User: The target is a universal stress protein from Vampirovibrio.

Target sequence: MRILLPIDGSACSNHTLEWVVQTFNPQSTEYHLLFVIPVLPDLNTVEFDIVEATALLRKARNYLERQHCTVASSDYALGDTVDQICRYADDINADQIVLGSHGRTGLTKLFMGSTSTQVLERSRKPVTIHHPVSASDKTREASHTQEEPLRT

Starting binder sequence: SEEEIERLKERLRRVYRSLSKEERKAFLEDMEEVLKRKGGEVEEPLRRMFKEEAEAFGDEVPEFFQ

Structure prediction before any mutation:
Amino acid sequence: MRILLPIDGSACSNHTLEWVVQTFNPQSTEYHLLFVIPVLPDLNTVEFDIVEATALLRKARNYLERQHCTVASSDYALGDTVDQICRYADDINADQIVLGSHGRTGLTKLFMGSTSTQVLERSRKPVTIHHPVSASDKTREASHTQEEPLRT
Amino acid sequence: SEEEIERLKERLRRVYRSLSKEERKAFLEDMEEVLKRKGGEVEEPLRRMFKEEAEAFGDEVPEFFQ
């Protein structure tokens, strides 16, 4: 099974990496990592984005390989995020695209970001959307339960 | 700008410091490759920063970063 994993370094993206490790069989699954750098009007700073993308792709690869997963490819692309994700999925003949519900701007909200929505609308490949529970929500719930009994 | 370079350095430090020793070595190999080809104005500031970070961990500093 070939899984395309678009990443952006966000907490949601990182939780999605953890989820795929727990969900798919590492013996029969290969991961393809993609970081999309949006095309900006000013390309004078593209080297900053390329270096950061390289760092984040290495970190994600290291995490997956530590979990005994196979990373078959790791690459960055320049352009429209949704277009590049859908194109890359077609190019590798992915069996599915796995995305977090939010990107860099998504925090604790309960609705999907624009990238996830548009990939669902435009992809010719199956799309899985992972909606992780944030670490702060888990901490708040645990603290609230314990603190309420103690306060009374 | 210098402010943009400092922000990039801080983001890269956070990534580097989150890695194990073996993973830091692979990370520097990737950084060397990309900086040689695409580093532009960020090459020298990042080379200095990664030298300092590797030294702080007691890691071997690759020749490219020295």
């Amino acid at each position: 099974m070939r899984i395309l994993l678009p990443i952006d370094g966000s907490a949601c993206s990182n939780h999605t990496l953890e989820w795929v490790v727990q969900t798919f069989n590492p013996q029969s699954t290969e991961y393809h990592l993609l970081f999309v750098i949006p095309v900006l009007p000013d390309l004078n700073t593209v080297e900053f984005d390329i270096v950061e993308a390289t760092a984040l792709l290495r970190k994600a690869r290291n995490y997956l390989e530590r979990q005994h997963c196979t990373v078959a490819s790791s690459d960055y692309a320049l352009g429209d995020t949704v277009d590049q994700i859908c194109r890359y999925a077609d190019d590798i003949n992915a069996d599915q695209i796995v995305l977090g519900s939010h990107g860099r701007t998504g925090l604790t909200k309960l609705f999907m970001g624009s990238t996830s929505t548009q990939v669902l609308e435009r992809s010719r490949k199956p799309v899985t959307i992972h909606h992780p529970v944030s670490a702060s929500d888990k901490t708040r719930e645990a603290s609230h339960t314990q603190e309420e009994p103690l306060r009374t | 700008s210098e402010e943009e370079i400092e922000r990039l350095k801080e983001r890269l430090r956070r990534v580097y410091r989150s890695l194990s020793k073996e993973e830091r070595k692979a990370f520097l190999e990737d950084m060397e490759e990309v900086l040689k080809r695409k580093g532009g104005e960020v090459e020298e500031p990042l080379r200095r920063m990664f030298k300092e970070e590797a030294e702080a961990f007691g890691d071997e500093v690759p020749e490219f970063f020295q």

Model: Every structure described here, and every gain, loss or lack of change in binding, is computed rather than measured.

User: Could S20G, E29A and E43R together give the binder a tighter hold on the target?

Model: Yes, a tighter hold is predicted, and this candidate becomes the current lead. The three positions, in a loop, helix 2 and helix 3 respectively, make no steady target contact before or after. Elsewhere, the binder's V34 takes over from L12 in packing against the target's V51. Removing two negative charges and adding a positive one may suit the target's acidic patch of E47, D49 and E52, but the contacts do not explain the gain or single out a mutation.

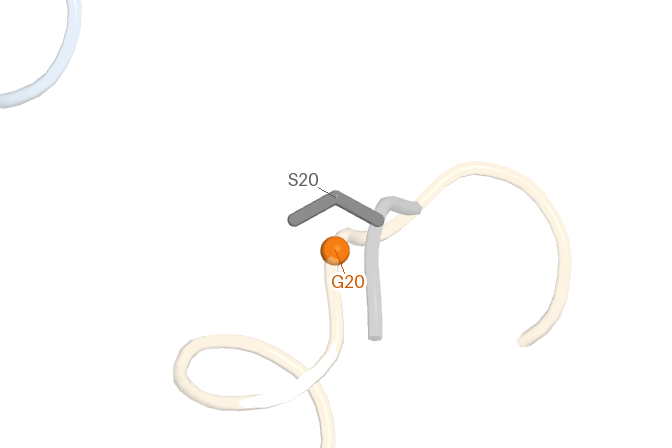
S20G, with no target residue near enough to draw; close-ups show old side chains in gray, new ones in orange and target residues in blue. In every panel, a dashed line is a polar contact in that particular model; only those that persist from model to model count as bonds in the text.

User: Relative to the current lead, would L12K, E23Q and V34T be expected to raise or lower binding?

Model: Lower it, most likely by a lot, with no reliable bound structure emerging. In the lead, E23 on helix 2 rests against the target's N62 and forms a salt bridge with its R66, which neutral glutamine cannot do. V34 packs against the target's V51 and T54, while L12 only grazes the target. Making both of those more polar could also hurt, so the cause is unresolved.

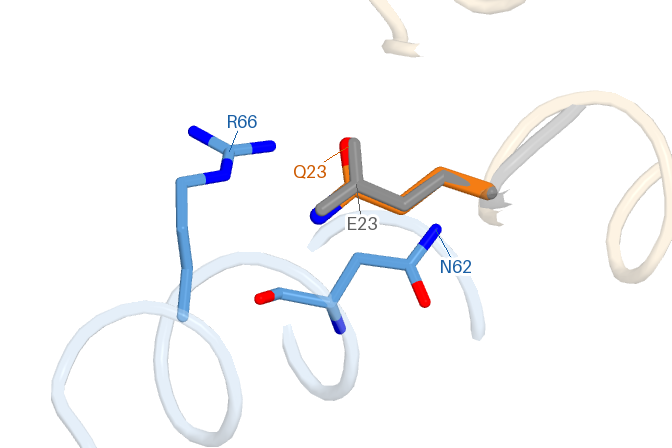
E23Q overlaid on the lead's pose, with target residues N62 and R66.

User: What consequence does L8I have for binding?

Model: Predicted binding becomes much weaker, and the binder finds no convincing placement. L8, on helix 1, lies against the target's F48, a natural hydrophobic pairing. Isoleucine is just as greasy but branches closer to the backbone, so shape may matter here.

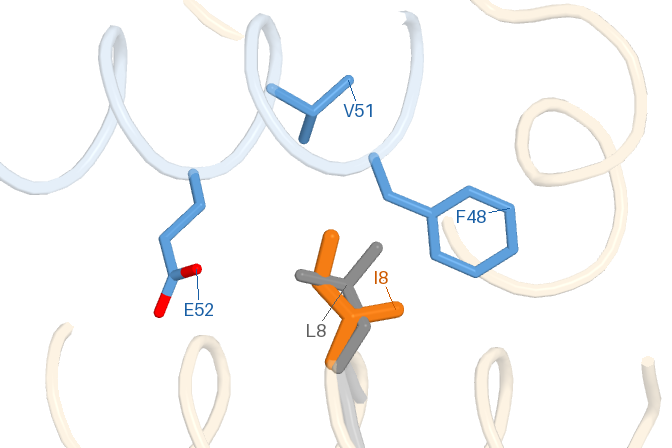
L8I overlaid on the lead's pose, with target residues F48, V51 and E52.

User: Should I5S be considered a gain-of-binding variant?

Model: No, it is predicted to lose binding heavily, leaving no dependable pose. I5, one turn from L8, also touches the target's F48. Small, polar serine offers little to an aromatic ring and might loosen the binder's own helical packing too.

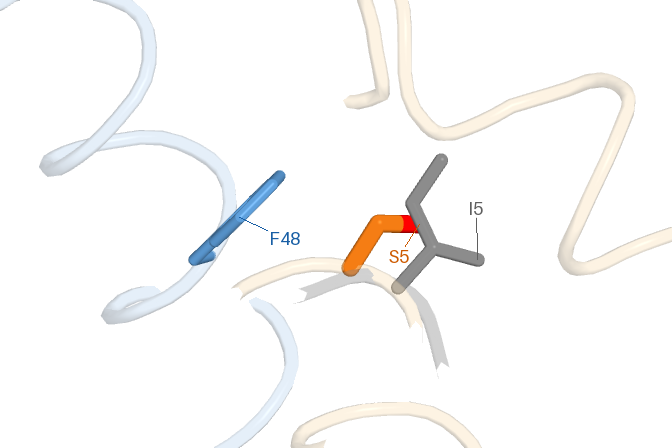
I5S beside the target's F48.

User: Could V34F tighten the binder's hold?

Model: No, the modelled hold stays similar, and the lead is unchanged. On helix 2, valine contacts the target's V51 and T54, whereas phenylalanine contacts E47 and V51. The binder shifts: R11 gains a salt bridge to the target's D49, V15 meets E52 and S18 makes a backbone hydrogen bond to K59. Meanwhile E4 and I5 leave the target's F48, and R11 stops packing against E52. These exchanges appear to cancel.

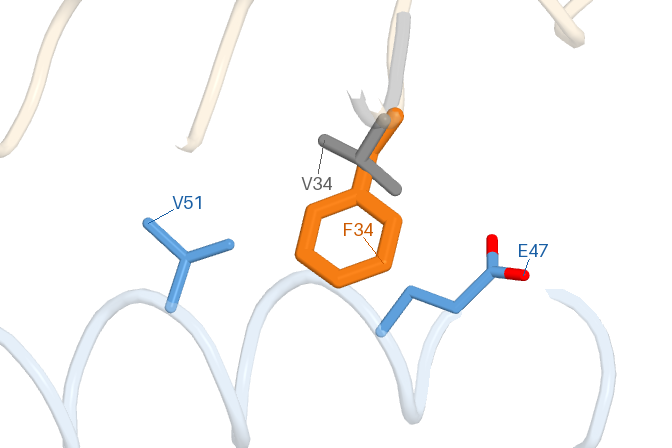
V34F with target residues E47 and V51, the old binder overlaid on the new pose.

User: Would E4Y, L8I and L35R be expected to raise or lower binding?

Model: Lower it, most likely. On helix 1, E4 lies against the target's F48, while Y4 instead touches T45 and hydrogen-bonds to D49. I8 keeps the F48 contact, so isoleucine can fit in this setting. L35 on helix 2 brushes the target's V51, but R35 has no steady partner. As the pose shifts, the binder's L46 reaches F48, M31 loses the target's A55, and R11 nears the like-charged target residue R104. No single mutation can be blamed.

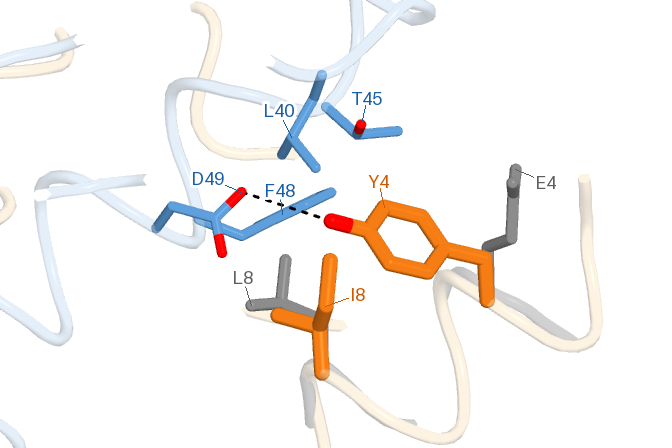
E4Y and L8I with target residues L40, T45, F48 and D49, the old binder overlaid on the new pose.

User: What do L12M, F27W and V34F do to binding?

Model: Binding becomes far weaker in the prediction, with no trustworthy complex. In the lead, F27 on helix 2 sits against the target's A55 and R58, where tryptophan may be too bulky, and L12 is at the edge of contact. V34F is neutral alone, which points to the other two mutations or to crowding from the combination.

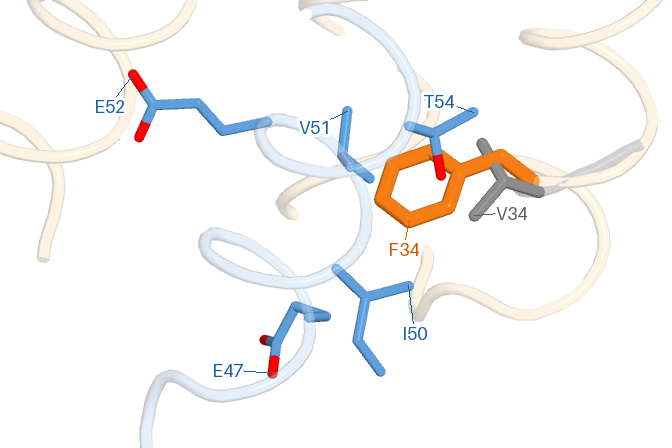
V34F overlaid on the lead's pose, with target residues E47, I50, V51, E52 and T54.

User: Do R11V, A26G and V42A make a gain-of-binding variant?

Model: No, a large loss is predicted, and the bound position is uncertain. All three trim side chains that touch the target. R11 on helix 1 forms a salt bridge with the target's E52, A26 on helix 2 meets its R58, and V42 on helix 3 packs against its E47 and F48. Lost charge pairing, lost packing and glycine's tendency to loosen helices could each contribute.

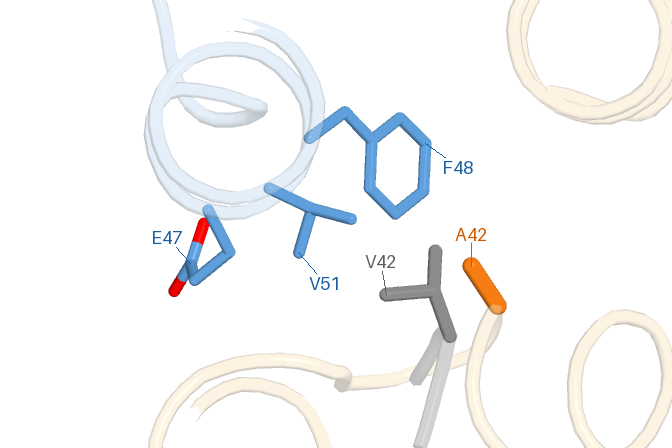
V42A with target residues E47, F48 and V51.

User: Could V15A give a tighter hold?

Model: No, the predicted hold is much looser, and no clear docking arrangement remains. V15 on helix 1 leans on the target's K59, whose long side chain offers a hydrocarbon surface. Alanine may be too small to fill that space.

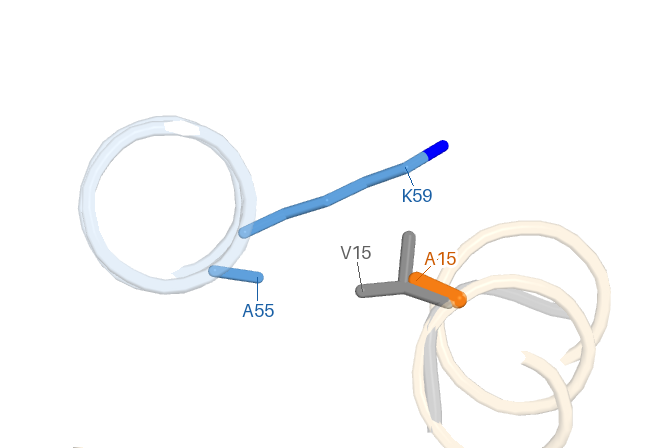
V15A overlaid on the lead's pose, with target residues A55 and K59.

User: Would K25A, R48K and K51R be expected to raise or lower binding?

Model: Neither; binding would likely stay about the same, so they are not kept. These binder positions, one on helix 2 and two on helix 3, have no steady target contact with either side chain. Two of the swaps also preserve charge.

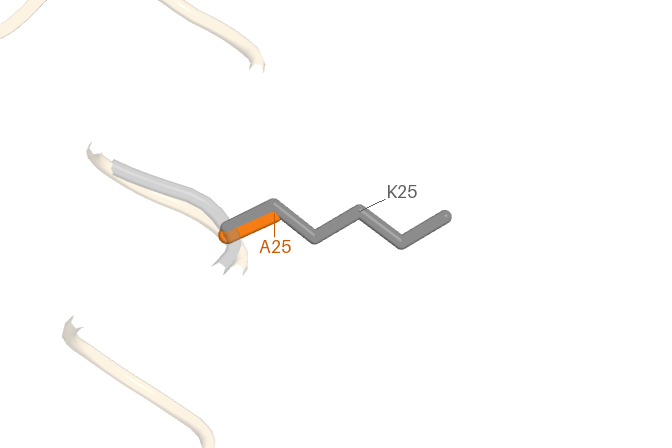
K25A, with no target residue near enough to draw.

User: What consequence does V15Y have?

Model: Computed binding becomes much weaker, without a credible pose. Tyrosine puts a large polar ring where valine meets the target's K59. Since alanine also fares poorly, this position seems to favor a medium-sized hydrophobic side chain.

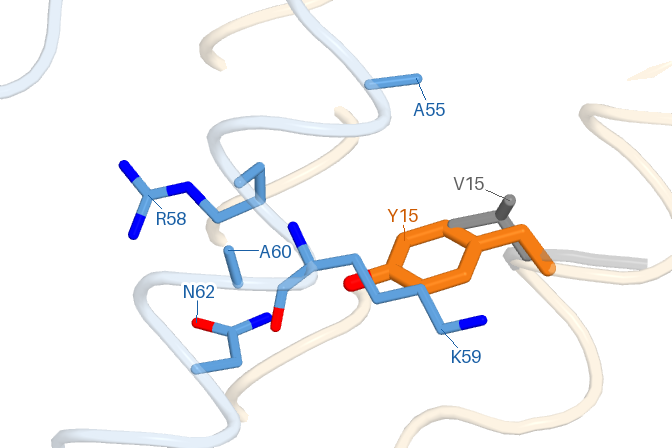
V15Y overlaid on the lead's pose, with target residues A55, R58, K59, A60 and N62.

User: Should L12F count as a gain-of-binding variant?

Model: No, it is predicted to lose binding. L12 on helix 1 only skims the target's V51, E52 and A55. Phenylalanine packs against V51, but the binder moves. Its L8 gains the target's T45, R11 pairs with D49 and L19 reaches K59, while E4 loses F48, V15 loses K59 and R11 stops packing against E52. The ring may push the binder into a poorer fit, though the contacts alone do not settle this.

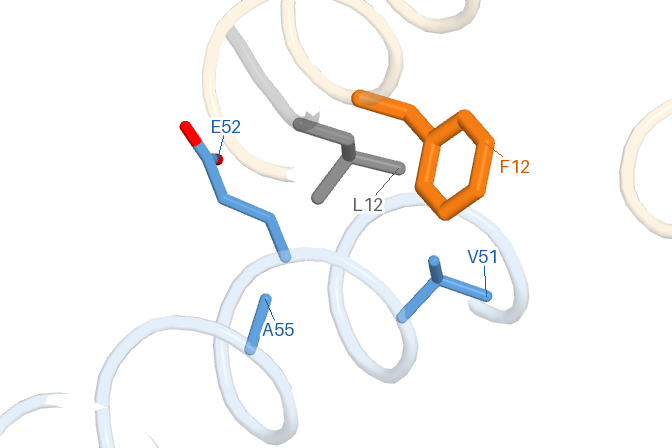
L12F with target residues V51, E52 and A55.

User: Could I5L, V34F and K38E strengthen the hold?

Model: No, a far looser hold is expected, with no reliable placement. I5L reshapes a side chain touching the target's F48. K38, in the loop after helix 2, rests on the target's I50, and glutamate there might be repelled by the nearby target residue E47. As V34F is tolerated alone, suspicion falls on the other two or on the combination.

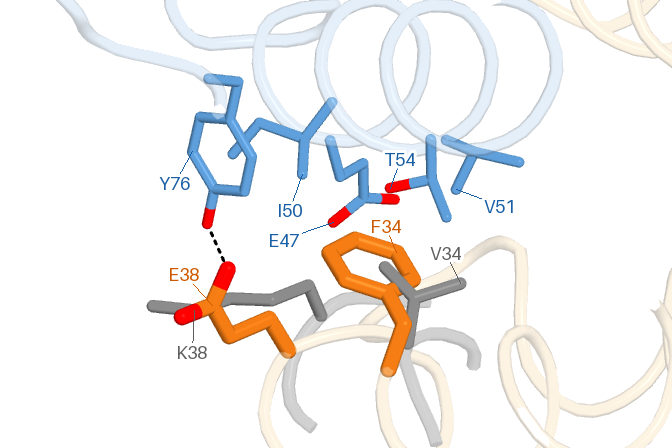
V34F and K38E with target residues E47, I50, V51, T54 and Y76.

User: Would L8W, R11L and F27I be expected to raise or lower binding?

Model: Lower it sharply, most likely, and the complex is left undefined. Tryptophan adds bulk where L8 meets the target's F48, leucine cannot keep R11's salt bridge to E52, and isoleucine removes the ring lying against the target's A55 and R58. Their effects cannot be separated.

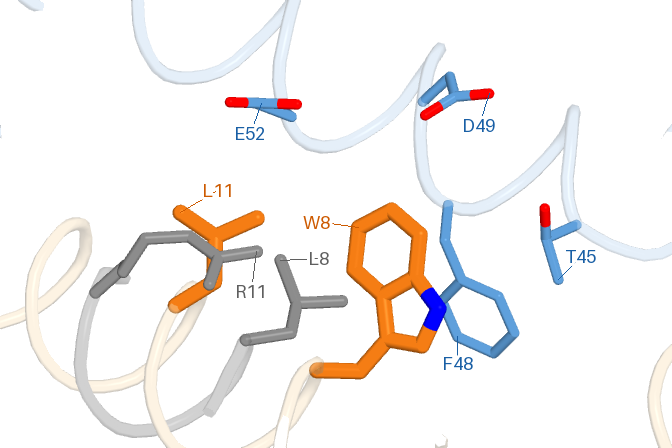
L8W and R11L with target residues T45, F48, D49 and E52.

User: How do E4N, E23K and V42R affect binding?

Model: Predicted binding becomes far weaker, with no well-defined pose. E23K turns a salt bridge with the target's R66 into a likely repulsion. V42R puts a long, charged side chain where valine fits against the target's E47 and F48, and E4N shortens another neighbor of F48. Any of these could matter.

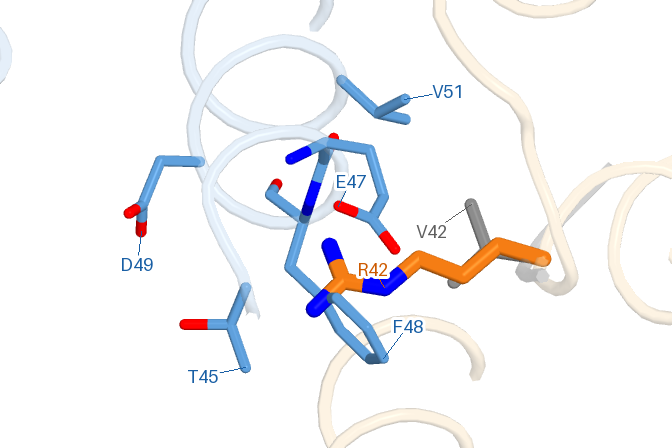
V42R overlaid on the lead's pose, with target residues T45, E47, F48, D49 and V51.

User: Is K38R a gain-of-binding variant?

Model: No, it is computed to be neutral and is not kept. Arginine preserves lysine's positive charge and its packing against the target's I50. The binder's L12 and L46 also settle against the target's V51, without evident benefit.

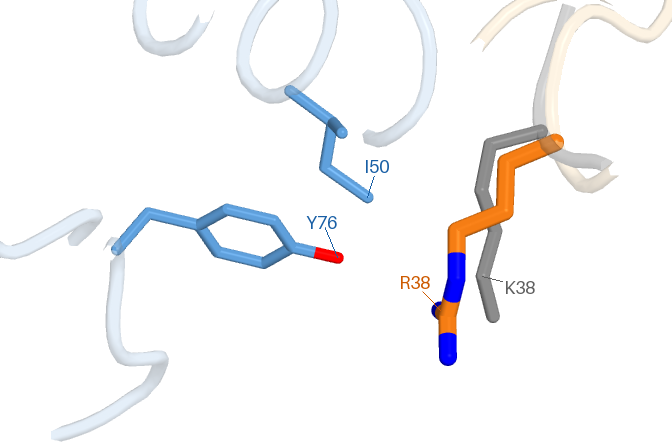
K38R with target residues I50 and Y76.

User: Could M31R give the binder a tighter hold?

Model: No, the modelled hold is much looser, and no convincing complex forms. M31 on helix 2 covers the target's T54 and A55. These small, uncharged residues suit methionine, whereas arginine would probably bury a charge without a partner.

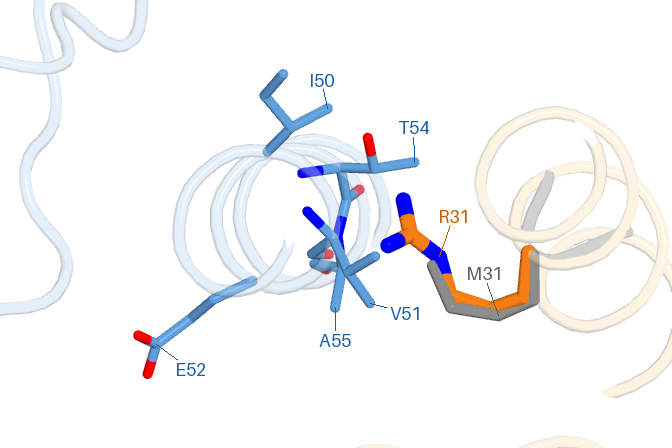
M31R overlaid on the lead's pose, with target residues I50, V51, E52, T54 and A55.

User: Would L46F be expected to raise or lower binding?

Model: Raise it, most likely by a large margin, making this candidate the current lead. L46 on helix 3 only grazes the target's V51, while F46 packs against the target's F48. The binder shifts, so L8 gains the target's T45 and R11 forms a salt bridge with D49, though it also nears the positive R104. E4 and I5 leave F48, and V15 leaves K59. Similar shifts occur with V34F and L12F without a gain, suggesting that the new contact between aromatic rings is what matters.

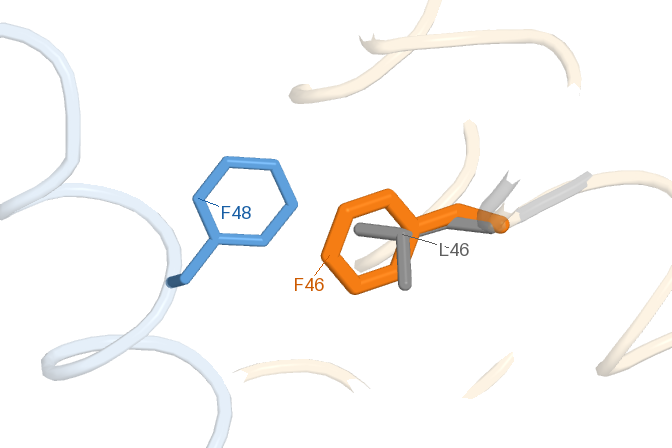
L46F with the target's F48, the old binder overlaid on the new pose.

User: What consequence does F27L have for binding?

Model: Predicted binding becomes much weaker than the new lead's, so F27 stays. Its ring now lies against the target's V51 and A55, whereas leucine touches A55 and R58. The pose moves: I5 returns to the target's F48, V15 returns to K59, L8 trades T45 for E52, and R11 loses its salt bridge to D49. E4 also leaves the like-charged target residue D42, which is evidently not enough to compensate. The ring probably helps hold the improved arrangement in place.

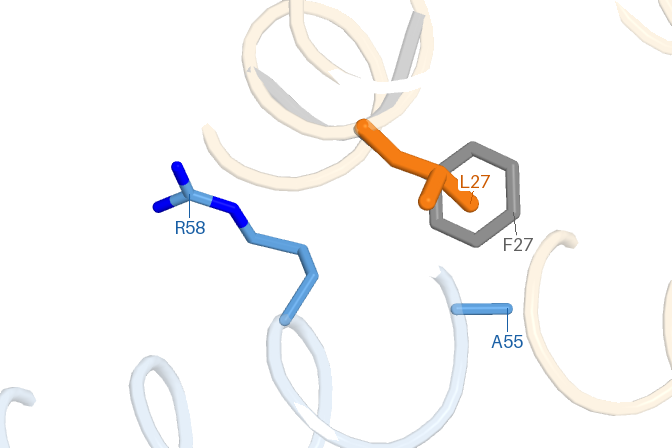
F27L with target residues A55 and R58, the old binder overlaid on the new pose.

User: Which design comes out best, and what does this target want from a binder?

Model: The best carries S20G, E29A, E43R and L46F. It is predicted to bind far better than the starting design, with a confidently modelled interface.

Final sequence: SEEEIERLKERLRRVYRSLGKEERKAFLADMEEVLKRKGGEVREPFRRMFKEEAEAFGDEVPEFFQ

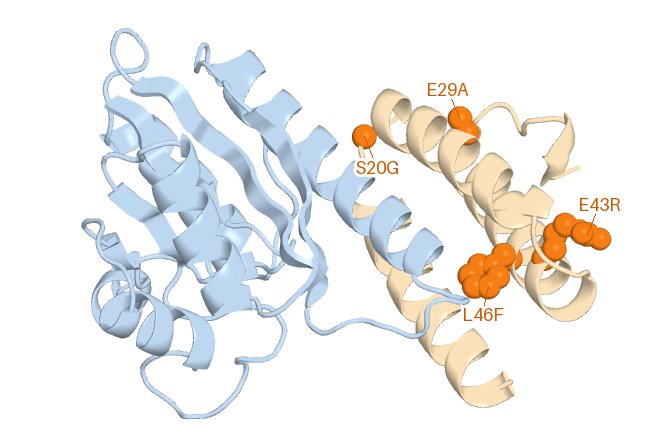
The final complex, with the target in pale blue, the binder in pale orange and the mutated side chains as orange spheres.

The predictions favor a hydrophobic pocket around the target's F48, lined by the binder's L8, L12, M31, V34, L35, V42 and an aromatic F46. Further along the target helix, they favor a phenylalanine at binder position 27 over V51 and A55, and a medium-sized valine at 15, now against E52 and L56. I5 also seems worth keeping, although it ends up without a steady target contact.

Complementary polar groups border this core. The binder's R11 pairs with the target's D49 and E52, R37 and K38 with E47, and D30 with R58, while E23 hydrogen-bonds to N62. Support for these comes mainly from the modelled structure and combined mutations.

The predictions disfavor shrinking or reshaping binder positions 5, 8 and 27, placing rings at 12 or 15, shrinking 15, and putting arginine at 31. They tolerate phenylalanine at 34 or arginine at 38, each tried singly before L46F, but neither improves predicted binding.